Mutations in a nanobody modelled against a BrnT family toxin

Target, a bacterial BrnT family toxin: MNFEWNELKDQRNYKKHGIFFAEAATALFDPHAIQIPDHDSDSSEERFIALGYSIKSRLLIVVYTIRTYVGKEEVYRIISARKATKTEQKQYEK

Starting nanobody, numbered sequentially along its chain: DVQLQESGGGLVQAGGSLRLSCAASGSIDDFFDVGWWRQAPGKEREFVARIAFGSIKSLADSVKGRFTISIDSAENTLALQMNRLKPEDTAVYYCFASNYSEYWGQGTQVTVSS

In silico complex, binder last:
Amino acid sequence: MNFEWNELKDQRNYKKHGIFFAEAATALFDPHAIQIPDHDSDSSEERFIALGYSIKSRLLIVVYTIRTYVGKEEVYRIISARKATKTEQKQYEK
Amino acid sequence: DVQLQESGGGLVQAGGSLRLSCAASGSIDDFFDVGWWRQAPGKEREFVARIAFGSIKSLADSVKGRFTISIDSAENTLALQMNRLKPEDTAVYYCFASNYSEYWGQGTQVTVSS
């Protein structure tokens, strides 16, 4: 998997949520991660929400998109990340 | 066949309100994604509102500030409160739920007259 993100958004996300996007990306490798489409009003861009454990053993909600550049593999663009709530954790434990 | 049953549709004048409900045959809390979509005559089905993972609410721009989505766990229902209805909200409204499979209700007609 190839990842990208906006560095200023990464810094803001860390200040707000205590999660760097580099850690958030590791949650997408959780073999038990649950991924669903995010039905944003801008339907021209596929957005997804993942619920998965990071390499630091934290259960995260990660919002991302998938970009395909001409002649290249898919790139996962991290948009935001935070720790899961208790309600969201129960969804993962099912 | 998992059963989703919509109710609460009907005819209402512009500016009015309706509350749609969706009852699930299984526990509504077992779905990763629950929501509402609508389809007007001659148009494609479009997203209205959803709750993901029991907590993440999203609404289409066209309904933000007017519609509210909620889960009533005690009644095992998904609800859509629709306020300040406009003629362009006229559509068949479908309840949607997904886990490892996708499930759709049969739809309920909402008609908003001028």

All structures were computed, and every effect on binding is a prediction from the modelled interface rather than a measurement.

Round 1. Two CDR2 mutations in the starting nanobody, R to H at position 50 and S to N at position 55, increased predicted affinity. R50 had formed a salt bridge with target D38 and a hydrogen bond to the backbone of target P37, whereas the shorter H50 only hydrogen-bonded to D38. N55, like the serine, packed against and hydrogen-bonded to E88 in a target helix. Elsewhere, nanobody A52 gained packing on target I36, S58 a hydrogen bond to target D38, and K64 a salt bridge with target D40. These additions may have outweighed the lost salt bridge, although neither mutation could be credited alone. This design became the reference, the best so far.

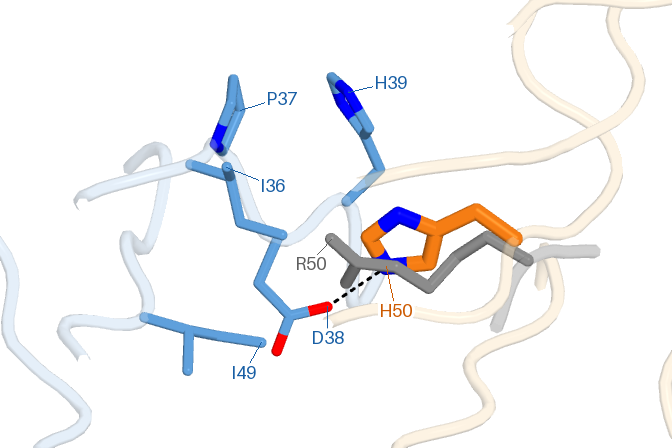
R to H at position 50 near target P37, D38 and H39, with the old side chain in gray, the new one in orange and target residues in blue. The close-ups each come from a single predicted structure, whose polar contacts are dashed; the text counts only contacts that most of the models share.

Round 2. With A to G at position 52 and N to T at position 55, both in CDR2, predicted affinity increased again. A52 had packed on target I36, which the glycine only grazed. T55 kept the packing and hydrogen bond with target E88 and also packed on T87, plausibly because threonine carries a methyl group beside its hydroxyl. Nanobody H50 exchanged its hydrogen bond to target D38 for packing on H39, and nanobody F53 lost a contact with target E88. With gains and losses mixed, the contacts did not single out a cause. Both mutations were carried into the reference.

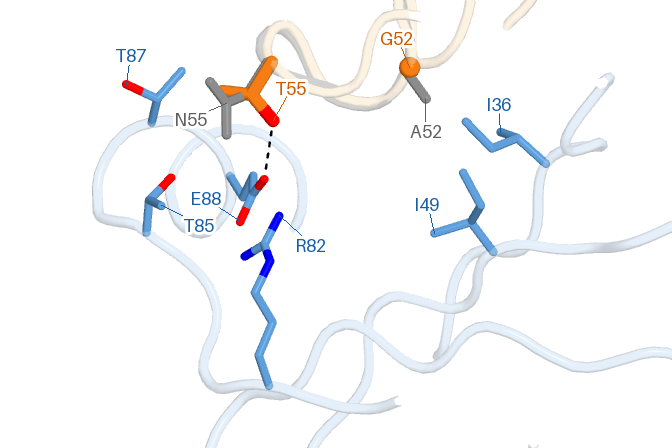
N to T at position 55 and A to G at position 52, with target I36, T87 and E88.

Round 3. The CDR1 mutations D to N at position 29 and F to Y at position 32 left predicted affinity about the same. The backbone of D29 had hydrogen-bonded to target Q91 and K94, and that of N29 retained the bond to Q91. Y32 packed on target I34, as the phenylalanine had, and also on Q91. Keeping an aromatic ring probably preserved the nonpolar contact that mattered. The reference was retained.

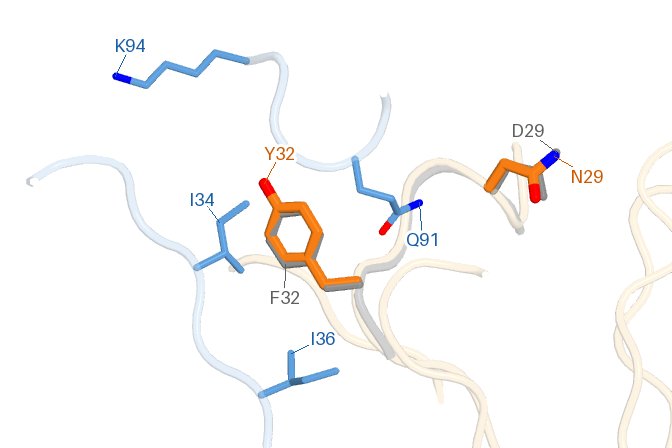
F to Y at position 32 and D to N at position 29, with target I34, Q91 and K94.

Round 4. Combining F to D at position 32 with H to R at position 50 sharply decreased predicted affinity. The variant could not be placed reliably on the target, so its contacts were unknown. In the reference, nanobody F32 lay against I34 on a target strand and H50 against H39 in a target loop. Arginine at position 50 had been compatible with the starting complex, making the aspartate the likelier cause. Neither mutation was kept.

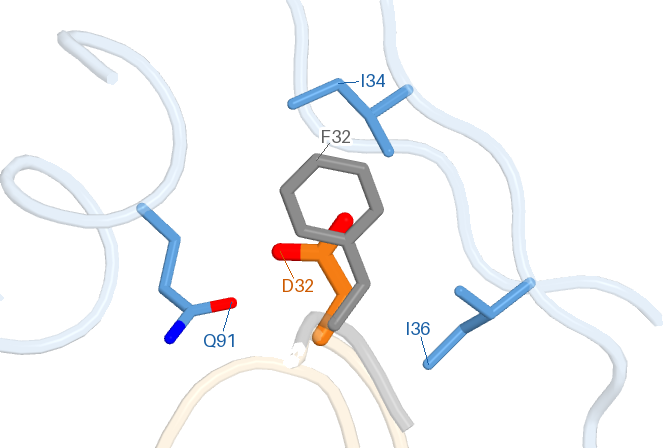
F to D at position 32, overlaid on the reference pose, with target I34, I36 and Q91.

Round 5. A large decrease in predicted affinity followed F to S at position 53 and S to G at position 58, both in CDR2. No dependable binding orientation emerged. Nanobody F53 had packed on target Q91 and on a hydrophobic patch formed by the strand residues I34, I36, I49, L51 and I61. A small, polar serine would leave much of that surface uncovered. Glycine also removed the hydroxyl with which S58 could hydrogen-bond to target D38. Loss of the ring seemed the greater cost, but the two effects were not separated. The reference was unchanged.

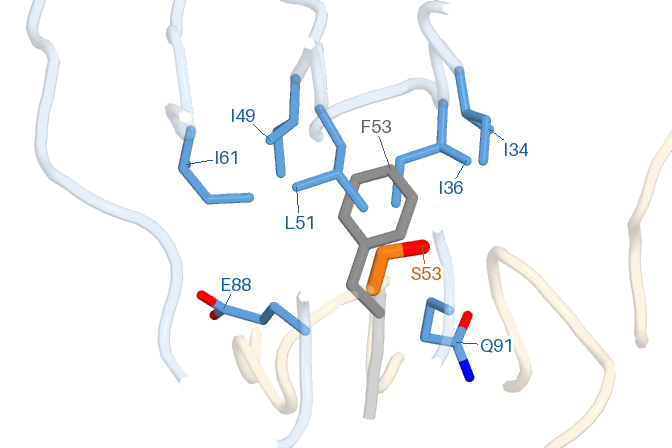
F to S at position 53, overlaid on the reference pose, with target I34, I36, I49, L51 and I61.

Round 6. On its own, F to D at position 32 greatly decreased predicted affinity. The modelled complex was again uncertain, showing that this mutation was sufficient to account for round 4. Nanobody F32 had covered target I34, and a short carboxylate there would probably give up favorable hydration while offering little nonpolar packing. The tolerance of tyrosine in round 3 fitted this interpretation. F32 stayed in the reference.

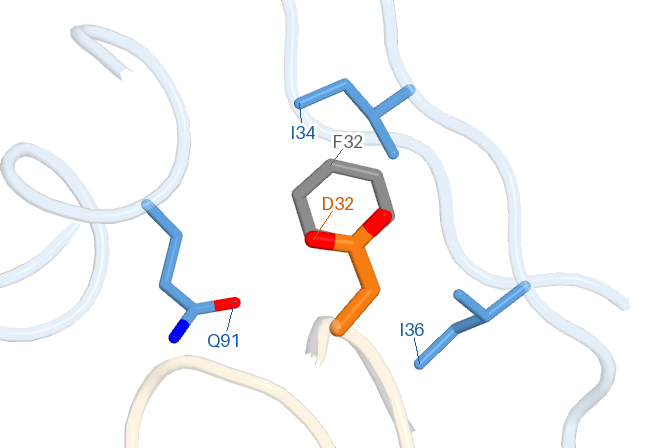
F to D at position 32, placed on the reference pose beside target I34, I36 and Q91.

Round 7. For F to V at position 53 together with T to V at position 55, predicted affinity decreased steeply. The pose was too uncertain to assign new contacts. Valine is hydrophobic but probably too short to span the target patch covered by nanobody F53. At position 55 it resembles threonine in shape, yet lacks a polar group for the hydrogen bond that serine, asparagine and threonine had all made with target E88. Either loss could have contributed, and both mutations were discarded.

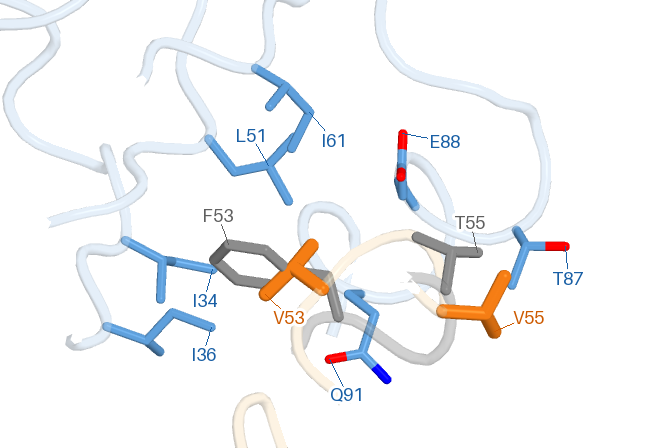
F to V at position 53 and T to V at position 55, overlaid on the reference pose, with target I34, I36, L51, I61, T87 and E88.

Round 8. The single CDR2 mutation S to K at position 58 increased predicted affinity. Where the serine had hydrogen-bonded to target D38, the lysine formed a salt bridge. D38 lies in an acidic loop that also contains D40 and D42, so a long, positively charged side chain was a plausible match for this part of the target. The K58 design became the reference.

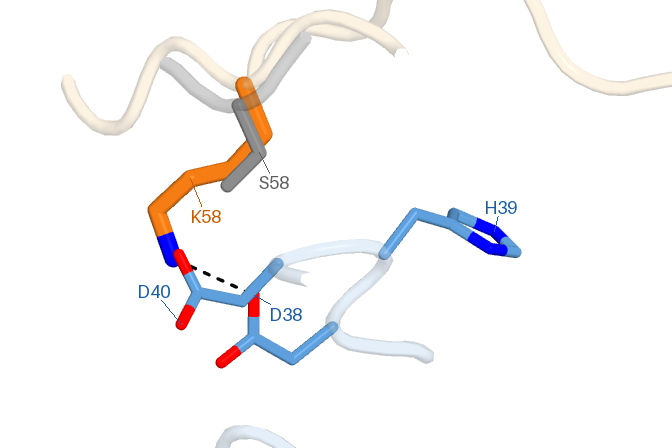
S to K at position 58, with target D38, H39 and D40.

Round 9. Applied to the new reference, F to D at position 32 and H to R at position 50 produced a large decrease in predicted affinity. No reliable complex was obtained. Nanobody F32 had been packing on target I34 and Q91, and H50 on target H39. The presence of K58 evidently did not offset the loss, and because D32 had been damaging alone, the round revealed little about the arginine. The reference stood.

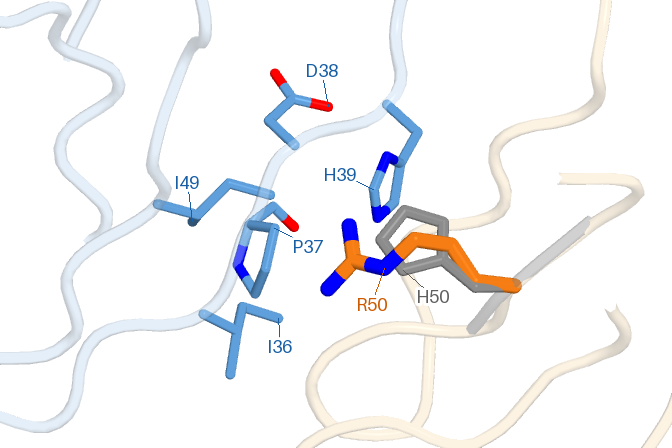
H to R at position 50, overlaid on the reference pose, with target P37, D38 and H39.

Round 10. Predicted affinity decreased sharply with H to R at position 50 and G to L at position 54, both in CDR2. The variant had no well-defined placement. Nanobody H50 had packed on target H39, while G54, next to F53, made only marginal contact with target Q91. A residue with few contacts can still matter, since glycine fits tight spaces and permits backbone angles unfavorable to other residues. Leucine may have crowded the interface or distorted the loop, although the arginine could also have contributed. Neither was adopted.

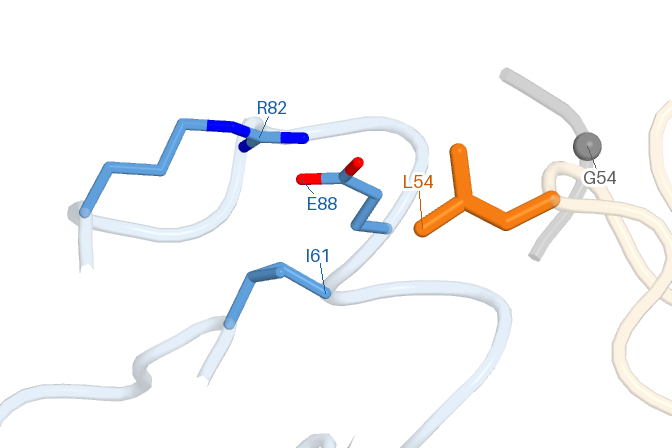
G to L at position 54, with target I61, R82 and E88.

Round 11. D to S at position 29, paired with G to L at position 54, also greatly decreased predicted affinity. The model offered no trustworthy pose. Nanobody D29 had bonded to target Q91 through its backbone, which a serine could also do. The leucine, shared with round 10, was therefore the stronger suspect, again through crowding or an altered CDR2 shape. The reference was kept.

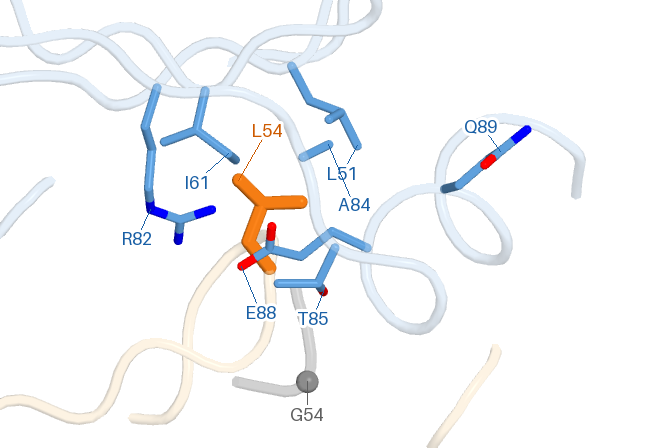
G to L at position 54, overlaid on the reference pose, with target L51, I61, R82 and E88.

Round 12. When D to S at position 29 was tested alone, predicted affinity was essentially unchanged. S29 kept the backbone hydrogen bond to target Q91 and added one to K94. Main-chain bonding probably explained why the side chain mattered little here. The result also pointed to L54 as the cause of the decrease in round 11. The serine was not carried forward.

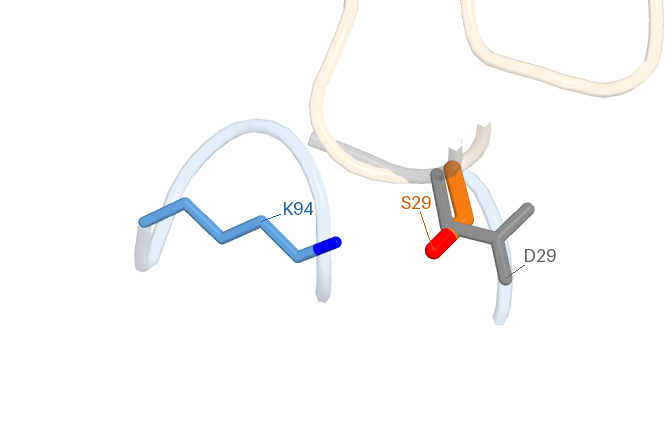
D to S at position 29, with target K94.

Round 13. Together, F to D at position 32 and G to L at position 54 caused a steep decrease in predicted affinity. The binding orientation could not be resolved. The pair removed the nanobody ring that had packed on target I34 and Q91, and added bulk where glycine had just brushed Q91. Both mutations had already been implicated, and their shares could not be distinguished. The reference remained in place.

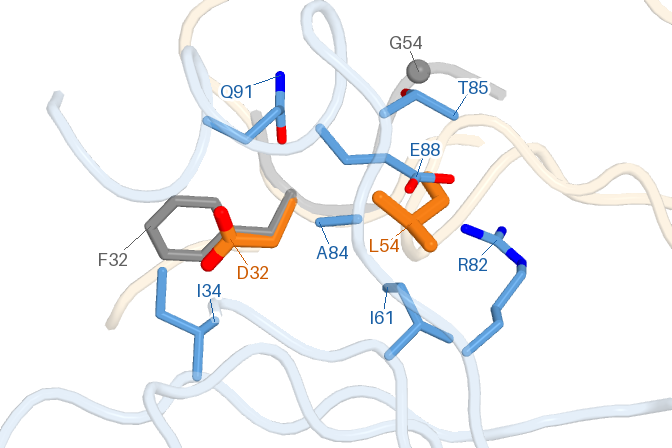
G to L at position 54 and F to D at position 32, overlaid on the reference pose, with target I34, I61, E88 and Q91.

Round 14. With F to D at position 32 and G to A at position 52, predicted affinity decreased markedly. New contacts could not be assigned with confidence. Nanobody G52 had only grazed target I36, and alanine had packed there in the round 1 design. The loss of F32 from target I34 and Q91 was thus the more probable explanation. Both mutations were dropped.

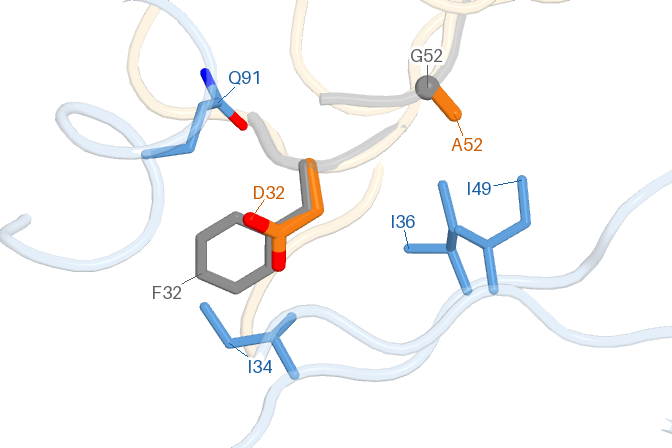
F to D at position 32 and G to A at position 52, overlaid on the reference pose, with target I34, I36 and Q91.

Round 15. D to S at position 29 and Y to R at position 100 made no appreciable difference to predicted affinity. S29 preserved the backbone hydrogen bond to target Q91. Position 100, in CDR3, had no persistent target contact as either tyrosine or arginine, so the added charge apparently found no partner. The reference was not replaced.

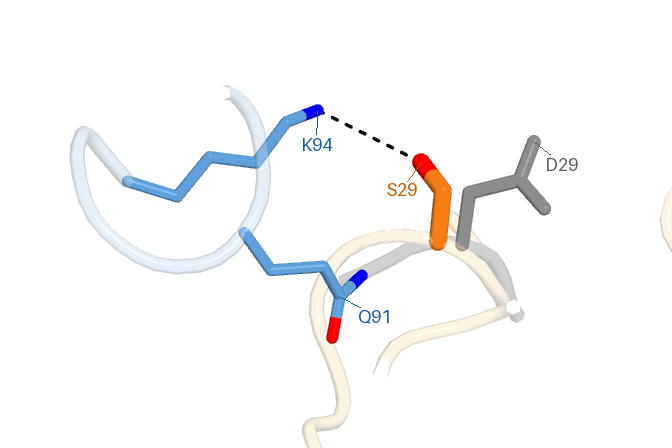
D to S at position 29, with target Q91 and K94.

Round 16. Mutating K to A at position 58 decreased predicted affinity. The alanine packed on target H39, but the salt bridge with target D38 was gone. Together with round 8, this suggested that charge pairing was worth more here than a small nonpolar contact. K58 was retained.

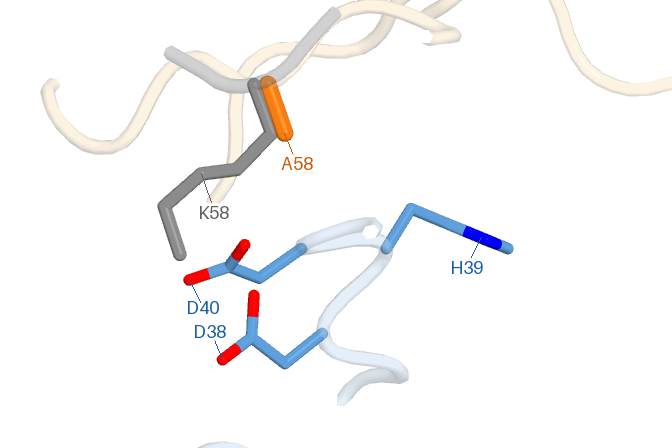
K to A at position 58, with target D38, H39 and D40.

The best design was the reference from round 8, which had a confidently modelled interface and much higher predicted affinity than the start. It differed only in CDR2, by R to H at position 50, A to G at position 52, S to T at position 55 and S to K at position 58.

Final nanobody: DVQLQESGGGLVQAGGSLRLSCAASGSIDDFFDVGWWRQAPGKEREFVAHIGFGTIKKLADSVKGRFTISIDSAENTLALQMNRLKPEDTAVYYCFASNYSEYWGQGTQVTVSS

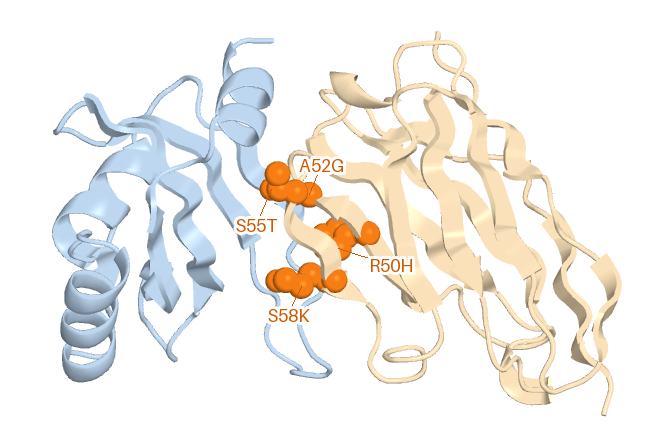
The whole final complex, with the target in pale blue, the nanobody in pale orange and side chains that differ from the start as orange spheres.

Overall, the predictions favored a binder that covered the target's hydrophobic strands with large nonpolar side chains. Nanobody F53 spanned target I34, I36, I49, L51 and I61, supported by I56 on I49 and I61 and by an aromatic residue at position 32 on I34. At the target helix, they favored a small hydrogen-bonding residue such as T55 beside T87 and E88, while the CDR1 backbone bonded to Q91. At the acidic loop, they favored a positive charge at position 58 for target D38, with nanobody H50 and the framework residues W37 and F47 packed on target H39. Nanobody D61 remained near the like-charged target D42, a possible repulsion that went untested.

Positions 29 and 100 tolerated the substitutions tried. The predictions argued against aspartate at position 32 and against removing the lysine at position 58. On evidence from paired mutations, they also disfavored a bulky replacement for G54 and smaller side chains in place of F53.